# Swapping side chains on a minibinder for a Sphingobium oxidoreductase

The target is an oxidoreductase from Sphingobium, possibly a single domain of it.

Target sequence: MTDRVVIITGASGGLGAATARALVAAGDMVVLGSRRPERLASLSDDLGDAAVWRETDVSRRGDMDSLAALALDRFGRIDVLINNAAIMPISLIEQGMVDDWDKMIDINIKGMLYGINAVLPHMLSRNSGTIITVASTASMKAAPTSAVYSGTKAAQRMISEGLRQETNGRIRISTVHPGVMDSDLHASITVPEMRDHALRTMTNALDTKAVARAILYILDQPPEVELNEVVMRRGGDIF

Starting binder: NDIIITVIATIRKEGKVKELTLVIRYDEDNGDVRVLKAVVRDLDDDDDVVVDVDEDDVELVLEPFV

Predicted structure:
């Protein structure tokens, strides 16, 4: 049994909730942030005393600071940050969905940075911690409709690698890149035909529980091992 | 139902730093794990030379994998 204190952003969605449940089952404590307070409350009720939560918009720096403060106030430390909050409003660039682009940058890139900033001083002062970012196989490969989304995931990947080199083993920095996954990301899609397309690709997707297991696999590594990147997809999935 | 997993790990032990890349096939139906590829780079060397795979390093990285 482990007893890590784990902050999860995007915690009310499919992967976030699956990860929270897996962590609590392992003996960890979770600090849950999302923009869905009713979902957070329901999840926290299921998880009992091991869970606390706060409504959190990761694109607001004060919200990330407040979530980290909650972890310190209730559990006295922060062992893990899981940057999981993301949106994926895909469209062709020619459609000019500028507001969607702004939101993707604010949430997928700035939200990750604000999470890092909220925990990194604490983790470095303790010479201990793990930061996991949930990116995507889209970080490595562009396709029509996903150009801006892929750009934000590639930014997450590169920022994470830079941080990993800077921290140089003082803390552990990992990026997980799931392929198509059965998740709530399609709910962020504003163009109806793109939403229909995304739903069709989910029929043979990775189970969120499998991705949650990969996150625990990262955390369960012995101290001498850092998993820089973990890429996972269904066999035969070319996307 | 197979999941293909690529792992890039940094191993820091006994004063050495190595990078291990594993490609793994995981069968969700029966839990089988098969290593498809393993490559090690010695990061202490300025040349970043690919070196022989140490099976102890592979086992170390795979041990937490269920």
């Amino acid at each position: 049994m482990t007893d890590r204190v784990v902050i999860i952003t995007g915690a009310s969605g499919g992967l976030g909730a699956a990860t929270a449940r897996a962590l609590v089952a392992a003996g960890d404590m979770v600090v849950l942030g999302s923009r869905r307070p009713e979902r957070l409350a329901s999840l926290s009720d299921d998880l009992g005393d091991a869970a606390v939560w706060r409504e959190t918009d990761v694109s607001r720096r004060g919200d990330m600071d407040s979530l980290a403060a909650l972890a310190l106030d209730r559990f006295g430390r922060i062992d893990v940050l899981i940057n999981n909050a993301a949106i994926m409003p895909i469209s062709l660039i020619e459609q000019g969905m500028v507001d969607d682009w702004d939101k993707m940058i604010d949430i997928n890139i700035k939200g990750m940075l604000y999470g890092i900033n909220a925990v990194l001083p604490h983790m470095l002062s303790r010479n201990s911690g793990t930061i996991i970012t949930v990116a995507s196989t889209a970080s490595m490969k562009a396709a029509p409709t996903s150009a801006v989304y892929s750009g934000t995931k590639a930014a997450q990947r590169m920022i994470s690698e830079g941080l990993r080199q800077e921290t140089n083993g003082r803390i552990r920095i990992s990026t997980v890149h799931p392929g198509v996954m059965d998740s709530d990301l399609h709910a962020s899609i504003t163009v109806p035909e793109m939403r229909d397309h995304a739903l069709r690709t989910m029929t043979n997707a990775l189970d969120t529980k499998a991705v949650a297991r990969a996150i625990l696999y990262i955390l369960d590594q012995p101290p001498e091992v850092e998993l820089n990147e973990v890429v996972m997809r269904r066999g035969g999935d070319i996307f | 139902n197979d999941i293909i997993i690529t792992v890039i790990a940094t191993i820091r032990k006994e004063g050495k730093v190595k990078e291990l890349t594993l490609v793994i096939r995981y069968d969700e139906d029966n839990g089988d794990v098969r290593v498809l590829k393993a490559v090690v780079r010695d990061l202490d060397d300025d040349d970043d030379v690919v070196v022989d795979v140490d099976e102890d390093d592979v086992e170390l990285v795979l041990e937490p994998f269920v």

All structures and binding outcomes here are computational predictions, and none has been measured.

1. What do N1D and I4Y do at the start of the binder's first strand? Asn1 grazes the target's Arg234, and Ile4 pairs its backbone with the target's Arg233. Predicted binding is about the same, so the starting design remains the running best. Tyr4 keeps the pairing and adds packing on the target's Gly235, while Asp1 stays marginal. A backbone hydrogen bond can survive a change of side chain, which may explain the tolerance.

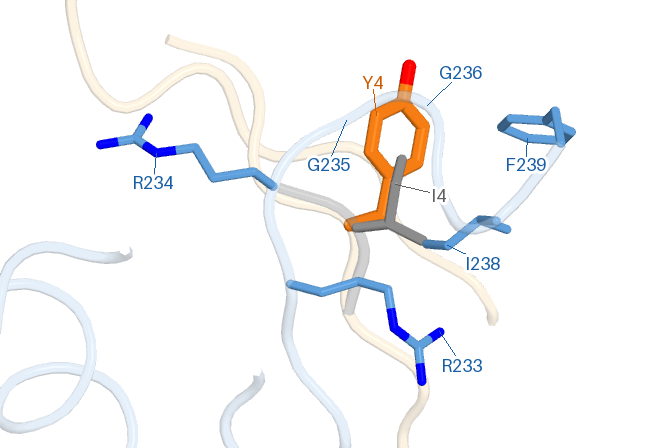
I4Y near the target's Arg233 and Gly235, with the old side chain gray, the new one orange and target residues blue. Throughout, dashed lines are the polar contacts of just the one model drawn; a bond that most other predictions lack is treated as absent in the text.

2. How do A9V, R12K and P64E fare together? Ala9 brushes the target's strand from Val225 to Asn228. Arg12 pairs its backbone with the target's Glu224, packs on Gly169 and forms a salt bridge with Glu226, despite lying near Arg164. Pro64, in the binder's helix, rests on the target's Tyr217, Asp220 and Gln221. The trio is predicted to impair binding severely. Val9 packs more closely, but Lys12 retains only the backbone pairing, and Glu64 brings negative charge beside Asp220. The lost salt bridge and the repulsion could both contribute.

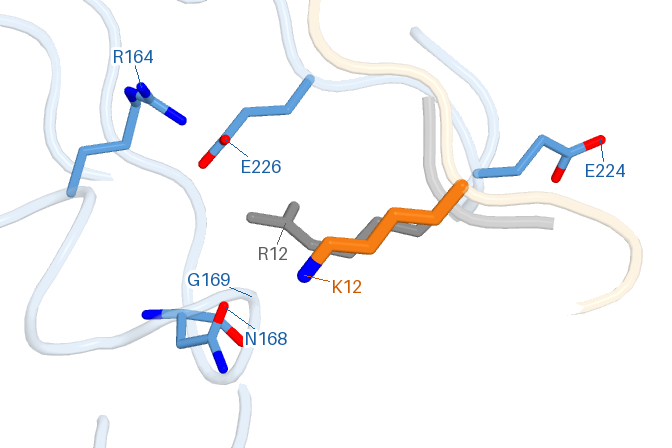
R12K with the target's Arg164, Gly169, Glu224 and Glu226.

3. What happens with R12Y and V61N? Arg12 supplies the bridge to the target's Glu226, while Val61 packs on the target's Val225 and hydrogen-bonds through its backbone to Tyr217 and Gln221. This version ranks worse. Tyr12 packs on the target's Asn168 and Gly169 and hydrogen-bonds to Glu226, but a neutral ring cannot form a salt bridge. Asn61 keeps only the Tyr217 bond, and the binder's Leu60 loses some packing, so a loosened helix may share the blame.

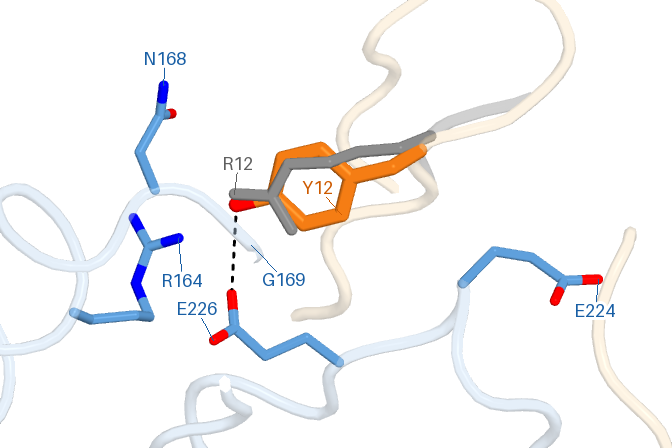
R12Y with the target's Asn168, Gly169 and Glu226.

4. What about I4Q and A9H, both on the first strand? Ile4 pairs with the target's Arg233, and Ala9 lies lightly against its Val225 to Asn228 stretch. The predicted effect is strongly negative, and the model cannot place the binder with confidence. Histidine may be too bulky for the space alanine occupies, but there are no reliable contacts to check this against.

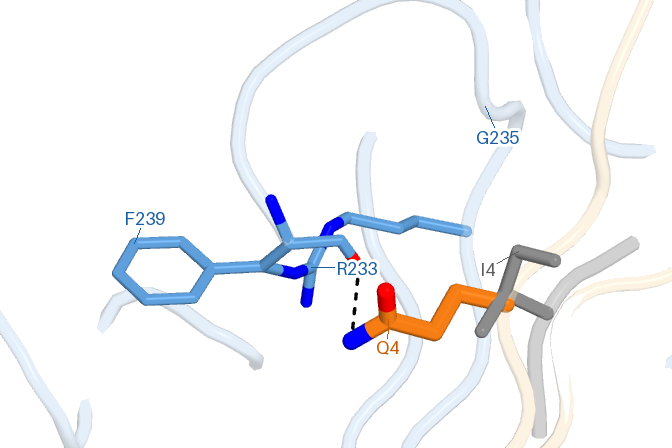
I4Q with the target's Arg233, Gly235 and Phe239.

5. How does the interface respond to D2S and P64H? Asp2 makes a backbone bond with the target's Gly235, and Pro64 sits against its Tyr217, Asp220 and Gln221. Expected affinity hardly moves, and the running best stands. Ser2 preserves the backbone bond. His64 gives up packing on Tyr217 and Gln221 but hydrogen-bonds to the backbone of Asp220, perhaps an even trade.

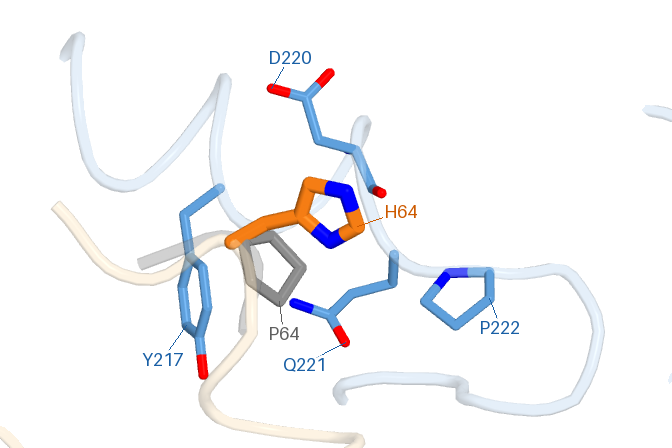
P64H with the target's Tyr217, Asp220 and Gln221.

6. Where do V7W and R12N lead? Val7 packs on the target's Leu227, and Arg12 reaches its Gly169 and Glu226. The pair is expected to reduce affinity sharply. Trp7 lies against the target's Tyr217 and Val230 instead, and Asn12 keeps only the backbone bond to Glu224. The binder's Ile8 and Thr10 also lose contacts with the target's Asn228, suggesting that the large ring, the missing salt bridge or both unsettle the strand.

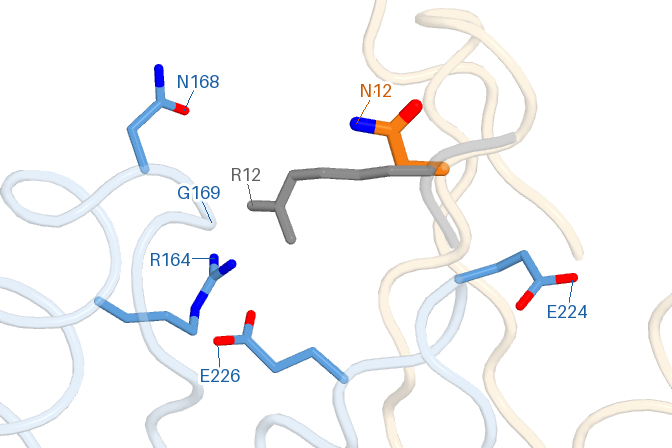
R12N with the target's Arg164, Gly169 and Glu226.

7. What comes of N1Q, I3S and F65Y? Asn1 barely reaches the target's Arg234, Ile3 packs on its Leu206 and Met232, and Phe65 leans on its Tyr217. The design ranks about level with the running best, which stays. Gln1 hydrogen-bonds to Arg234, and Tyr65 adds a hydrogen bond involving backbone with the target's Arg213. Ser3 is too small to keep the packing, and the binder's Glu28 loses its salt bridge to Arg234. The gains and losses may simply cancel.

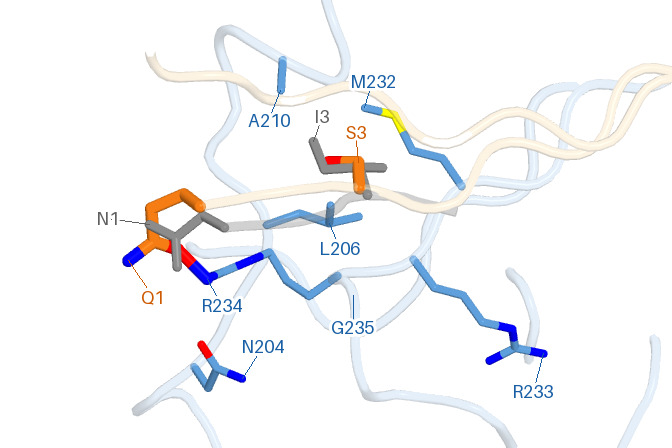
I3S and N1Q with the target's Leu206, Met232 and Arg234.

8. What is the effect of I5P, Y26W and P64Q? Ile5 skims the target's Val230 to Met232, Tyr26 on the binder's second strand hydrogen-bonds to the target's Arg213, and Pro64 touches the patch around Asp220. The combination is predicted to diminish binding greatly. Trp26 trades the hydrogen bond for packing on Ala210 and Arg213, and Gln64 loses the target's Gln221. Pro5 is a natural suspect, since proline lacks a backbone NH and fits poorly within a strand, though it is not tested alone.

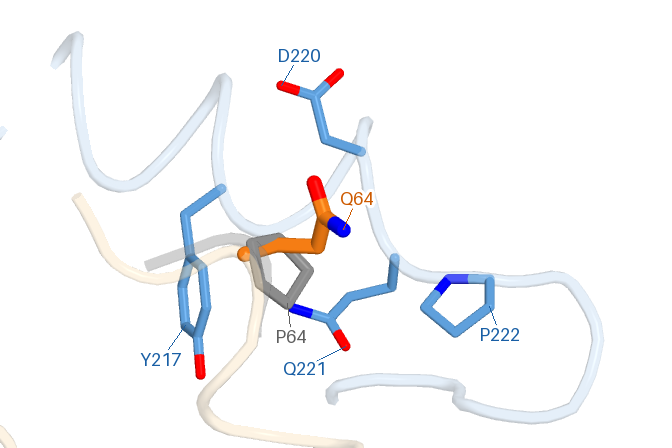
P64Q with the target's Tyr217, Asp220 and Gln221.

9. How do N1F, I8R and L60I play out? Asn1 is at the fringe of the target's Arg234. Ile8 pairs with the target's Asn228 and Glu229 and packs on the former, while Leu60 covers its Pro222, Glu224 and Val225. The predicted effect is negative. Phe1 packs on Arg234, Ile60 keeps leucine's partners, and Arg8 gains salt bridges to the target's Glu161 and Glu229. However, Arg8 also approaches the target's Arg164, and the binder's Thr10 loses hydrogen bonds to Arg164 and Asn228. Disturbing that network may cost more than the bridges return.

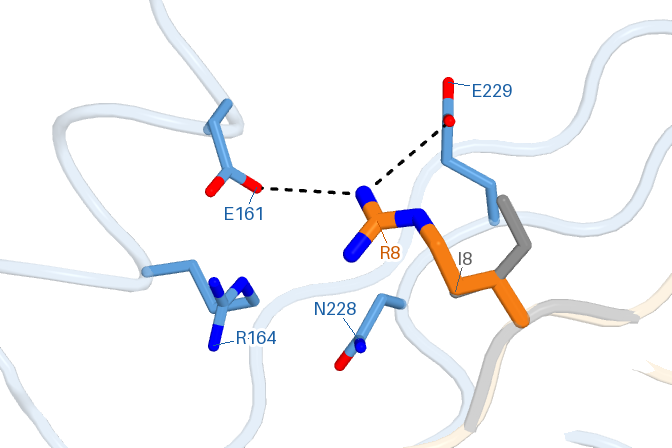
I8R with the target's Glu161, Arg164, Asn228 and Glu229.

10. What follows from I11K, R12N and L62M? Ile11 only grazes the target's Glu224 and Val225, as Leu62 does its Tyr217, while Arg12 holds the bridge to Glu226. The design ranks far worse and has no dependable docking position. Removing Arg12 again accompanies a predicted loss, but without a structure to trust, the cause stays uncertain.

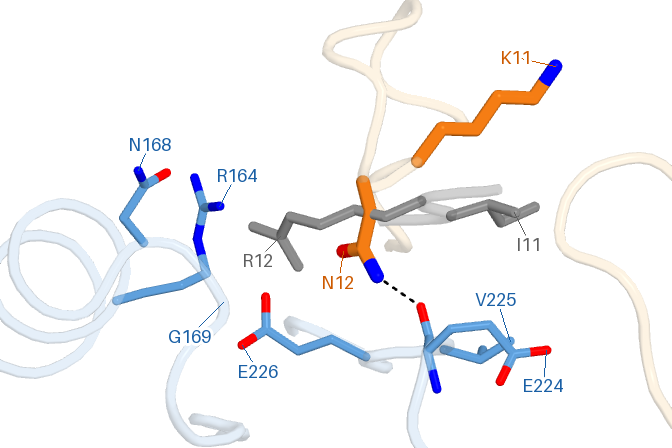
R12N and I11K with the target's Glu224, Val225 and Glu226.

11. What do two leucines, I3L and F65L, bring? Ile3 packs on the target's Leu206 and Met232, and Phe65 on its Tyr217. Together they are predicted to improve binding, and both are carried into the new running best. Leu3 shifts to pack on the target's Arg234, while Leu65 stays on Tyr217. An aromatic ring appears unnecessary at position 65, but the contacts do not explain the gain.

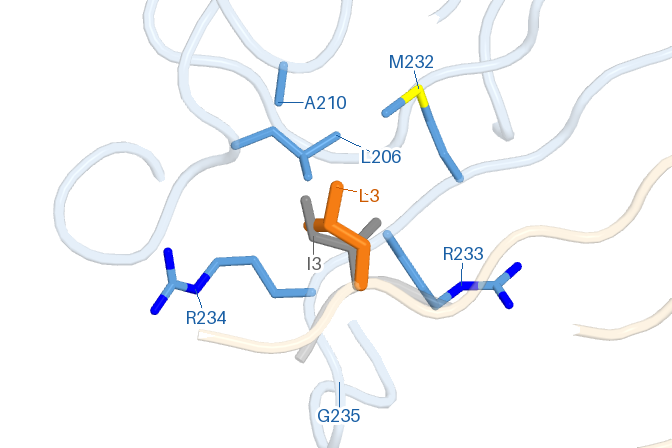
I3L with the target's Leu206, Met232 and Arg234.

12. How does the running best take D2I and L60E? Asp2 bonds through its backbone to the target's Gly235, and Leu60 lies over its Pro222, Glu224 and Val225. These swaps are expected to reduce affinity. Ile2 keeps the bond, and Glu60 keeps the packing while placing a like charge near Glu224. The binder's Val61 also slips off Val225. The helix may sit less well in this combination, though neither swap can be singled out.

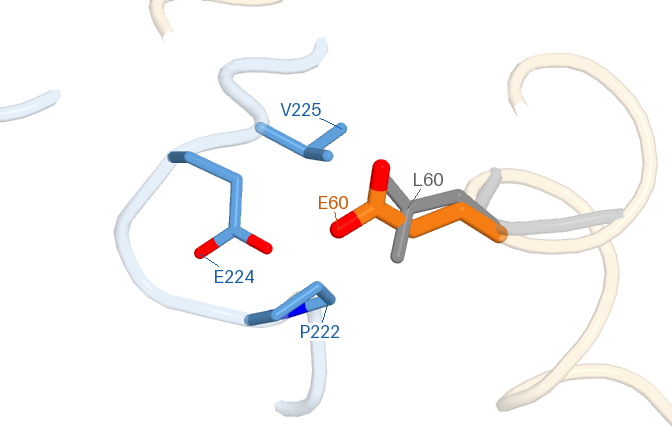
L60E with the target's Pro222, Glu224 and Val225.

13. And if D2I comes with V7I? Asp2 again starts out paired with the target's Gly235, and Val7 packs on its Leu227. No real change in binding is predicted, so neither swap is kept. Ile2 holds the backbone bond, Ile7 packs on the target's Tyr217, and the binder's Thr6 gains packing on Val231. Position 7 seems to accept a modestly larger aliphatic side chain, and D2I looks harmless here.

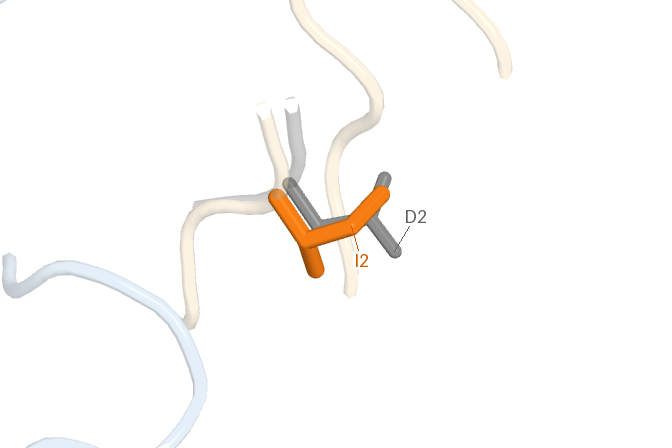
Close-up of D2I, with no target residue near enough to be drawn.

14. What do the smaller side chains of I8N, I11G and R12S do? Ile8 packs on the target's Asn228, Ile11 brushes its Glu224 and Val225, and Arg12 bridges to its Glu226. Predicted binding falls steeply. Asn8 hydrogen-bonds to Asn228, but Ser12 makes no salt bridge, and the binder's Thr10 loses bonds to the target's Arg164 and Asn228. Glycine may also make the strand too flexible. The swapped residues keep their backbone pairing, so that alone appears insufficient.

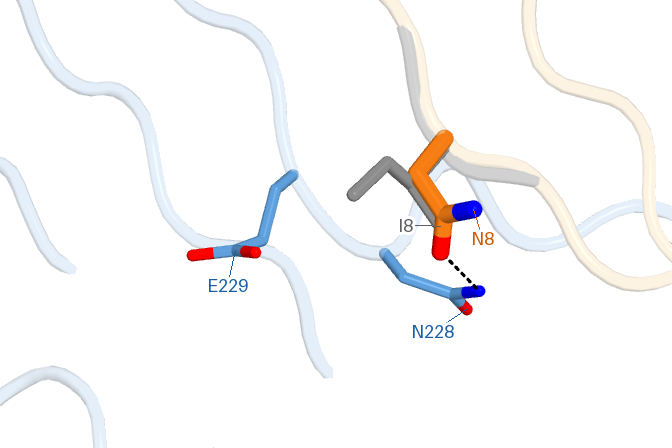
I8N with the target's Asn228 and Glu229.

15. What results from I5M, D46P and L60E? Ile5 makes only glancing contact with the target's Val230 to Met232, Asp46 sits in a loop with no steady target contact, and Leu60 covers the target's Pro222, Glu224 and Val225. The set is predicted to boost binding, and all three swaps join the running best. Met5 reaches the target's Tyr217, while the binder's Thr6 and Lys13 gain packing on Val231 and Glu224. Pro46 stays off the interface, perhaps stiffening its loop. Glu60 still faces a like charge and was part of the loss in step 12, so its companions may supply the benefit.

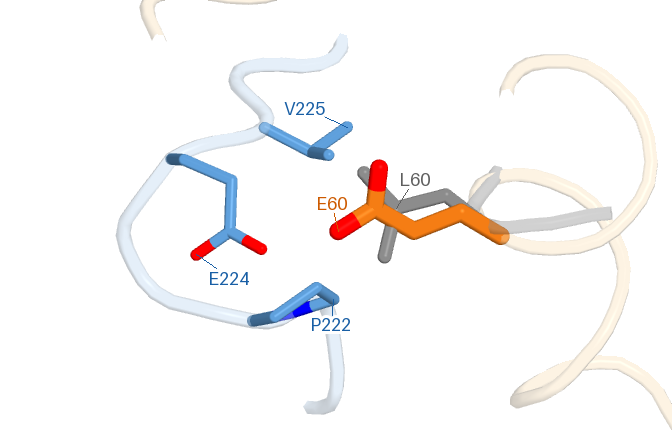
L60E beside the target's Pro222, Glu224 and Val225.

16. How do I8L and R25A compare with the running best? Ile8 pairs with the target's Asn228 and Glu229, and Arg25, on the second strand, just reaches its Ile238. The result ranks worse. Leu8 keeps isoleucine's contacts and Ala25 has no steady ones, while the packing gained by the binder's Thr6 and Lys13 disappears. Isoleucine's branching near the backbone may suit the strand better, or Arg25 may support the binder's fold.

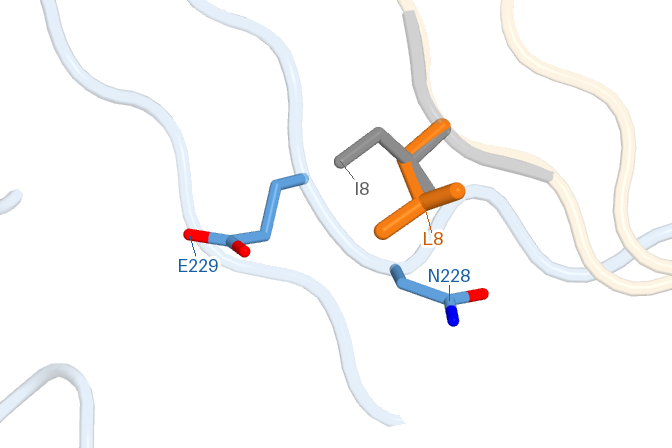
I8L with the target's Asn228 and Glu229.

17. What changes with E19D, E60L and V61A? Glu19 skims the target's Asn228, Glu60 packs on its Pro222, Glu224 and Val225, and Val61 makes backbone bonds to its Tyr217 and Gln221. The swaps are predicted to impair binding. Asp19 remains peripheral and Ala61 keeps those bonds. Leu60 removes the like charge but also loses packing on Glu224. Relieving that repulsion is not enough here, and the smaller Ala61 may support the helix less well.

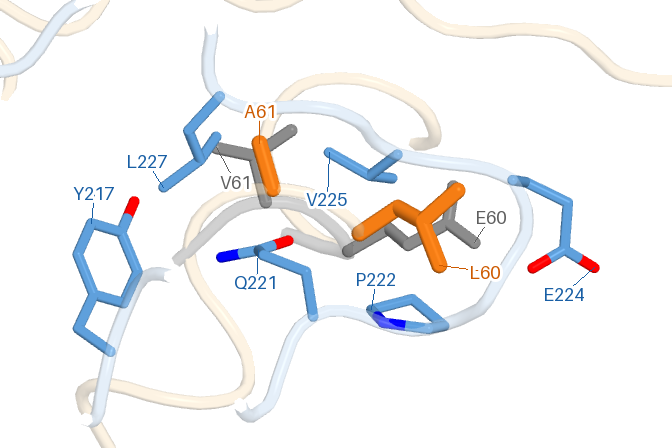
E60L and V61A with the target's Tyr217, Gln221, Pro222, Glu224 and Val225.

18. What do E60R, L62V and L65P do to the helix? Glu60 lies near the target's Glu224, Leu62 grazes its Tyr217, and Leu65 packs on that ring. The predicted effect is heavily negative. Arg60 forms a salt bridge with Glu224, but Val62 and Pro65 make no steady contact, and the binder's Pro64 loses the target's Asp220. Proline may distort the helix end, and the lost Tyr217 packing could outweigh the new charge pair.

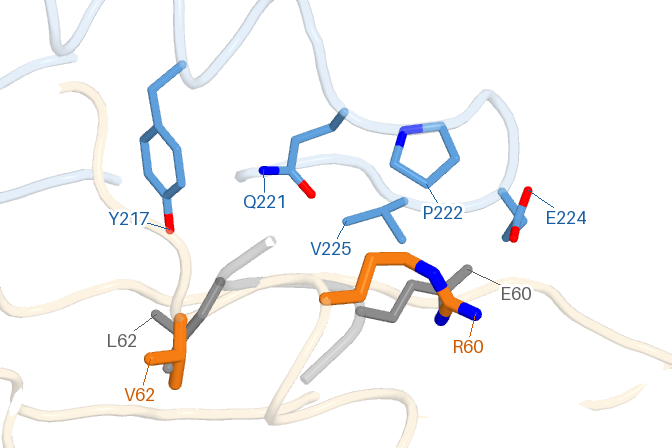
E60R and L62V with the target's Tyr217, Glu224 and Val225.

The best design overall comes from step 15 and carries I3L, I5M, D46P, L60E and F65L. It ranks better than the start, and its interface is predicted with confidence.

Final binder: NDLIMTVIATIRKEGKVKELTLVIRYDEDNGDVRVLKAVVRDLDDPDDVVVDVDEDDVEEVLEPLV

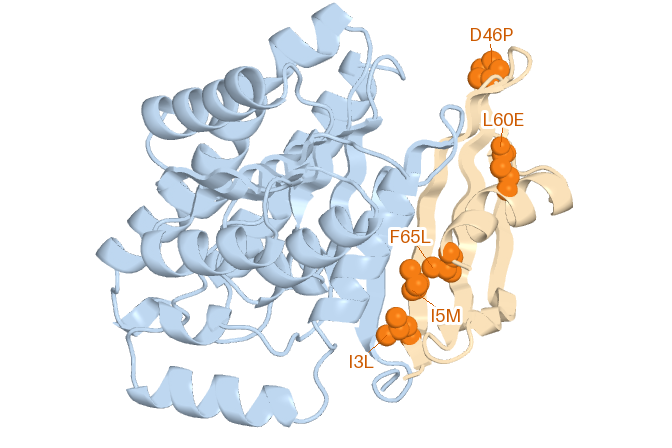
The final complex, with the target pale blue, the binder pale orange and side chains that differ from the start as orange spheres.

The predictions favor a binder that lays a strand along the target's Glu224 to Gly235, pairing through the backbone at binder positions 2, 4, 6, 8, 10 and 12. Position 2 tolerates varied side chains. The other end looks more demanding: Ile8 packs on the target's Asn228, Thr10 hydrogen-bonds to Arg164 and Asn228, and Arg12 bridges to Glu226. Every design that replaces Ile8 or Arg12 ranks worse, though always with other swaps present.

They also favor nonpolar cover for the target's Tyr217, supplied by the binder's Met5, Pro64 and Leu65, with valine or isoleucine at position 7 and alanine at 9. In the helix, Val61 provides backbone bonds, and position 60 packs on the target's Pro222 and Val225 with no clear charge preference. The binder's Glu28 adds a salt bridge to the target's Arg213.

The features to avoid, judging from combined swaps, are proline or glycine in the pairing strand, bulky rings at positions 7 and 9, proline at 65, and new salt bridges that come at the expense of existing hydrogen bonds or packing.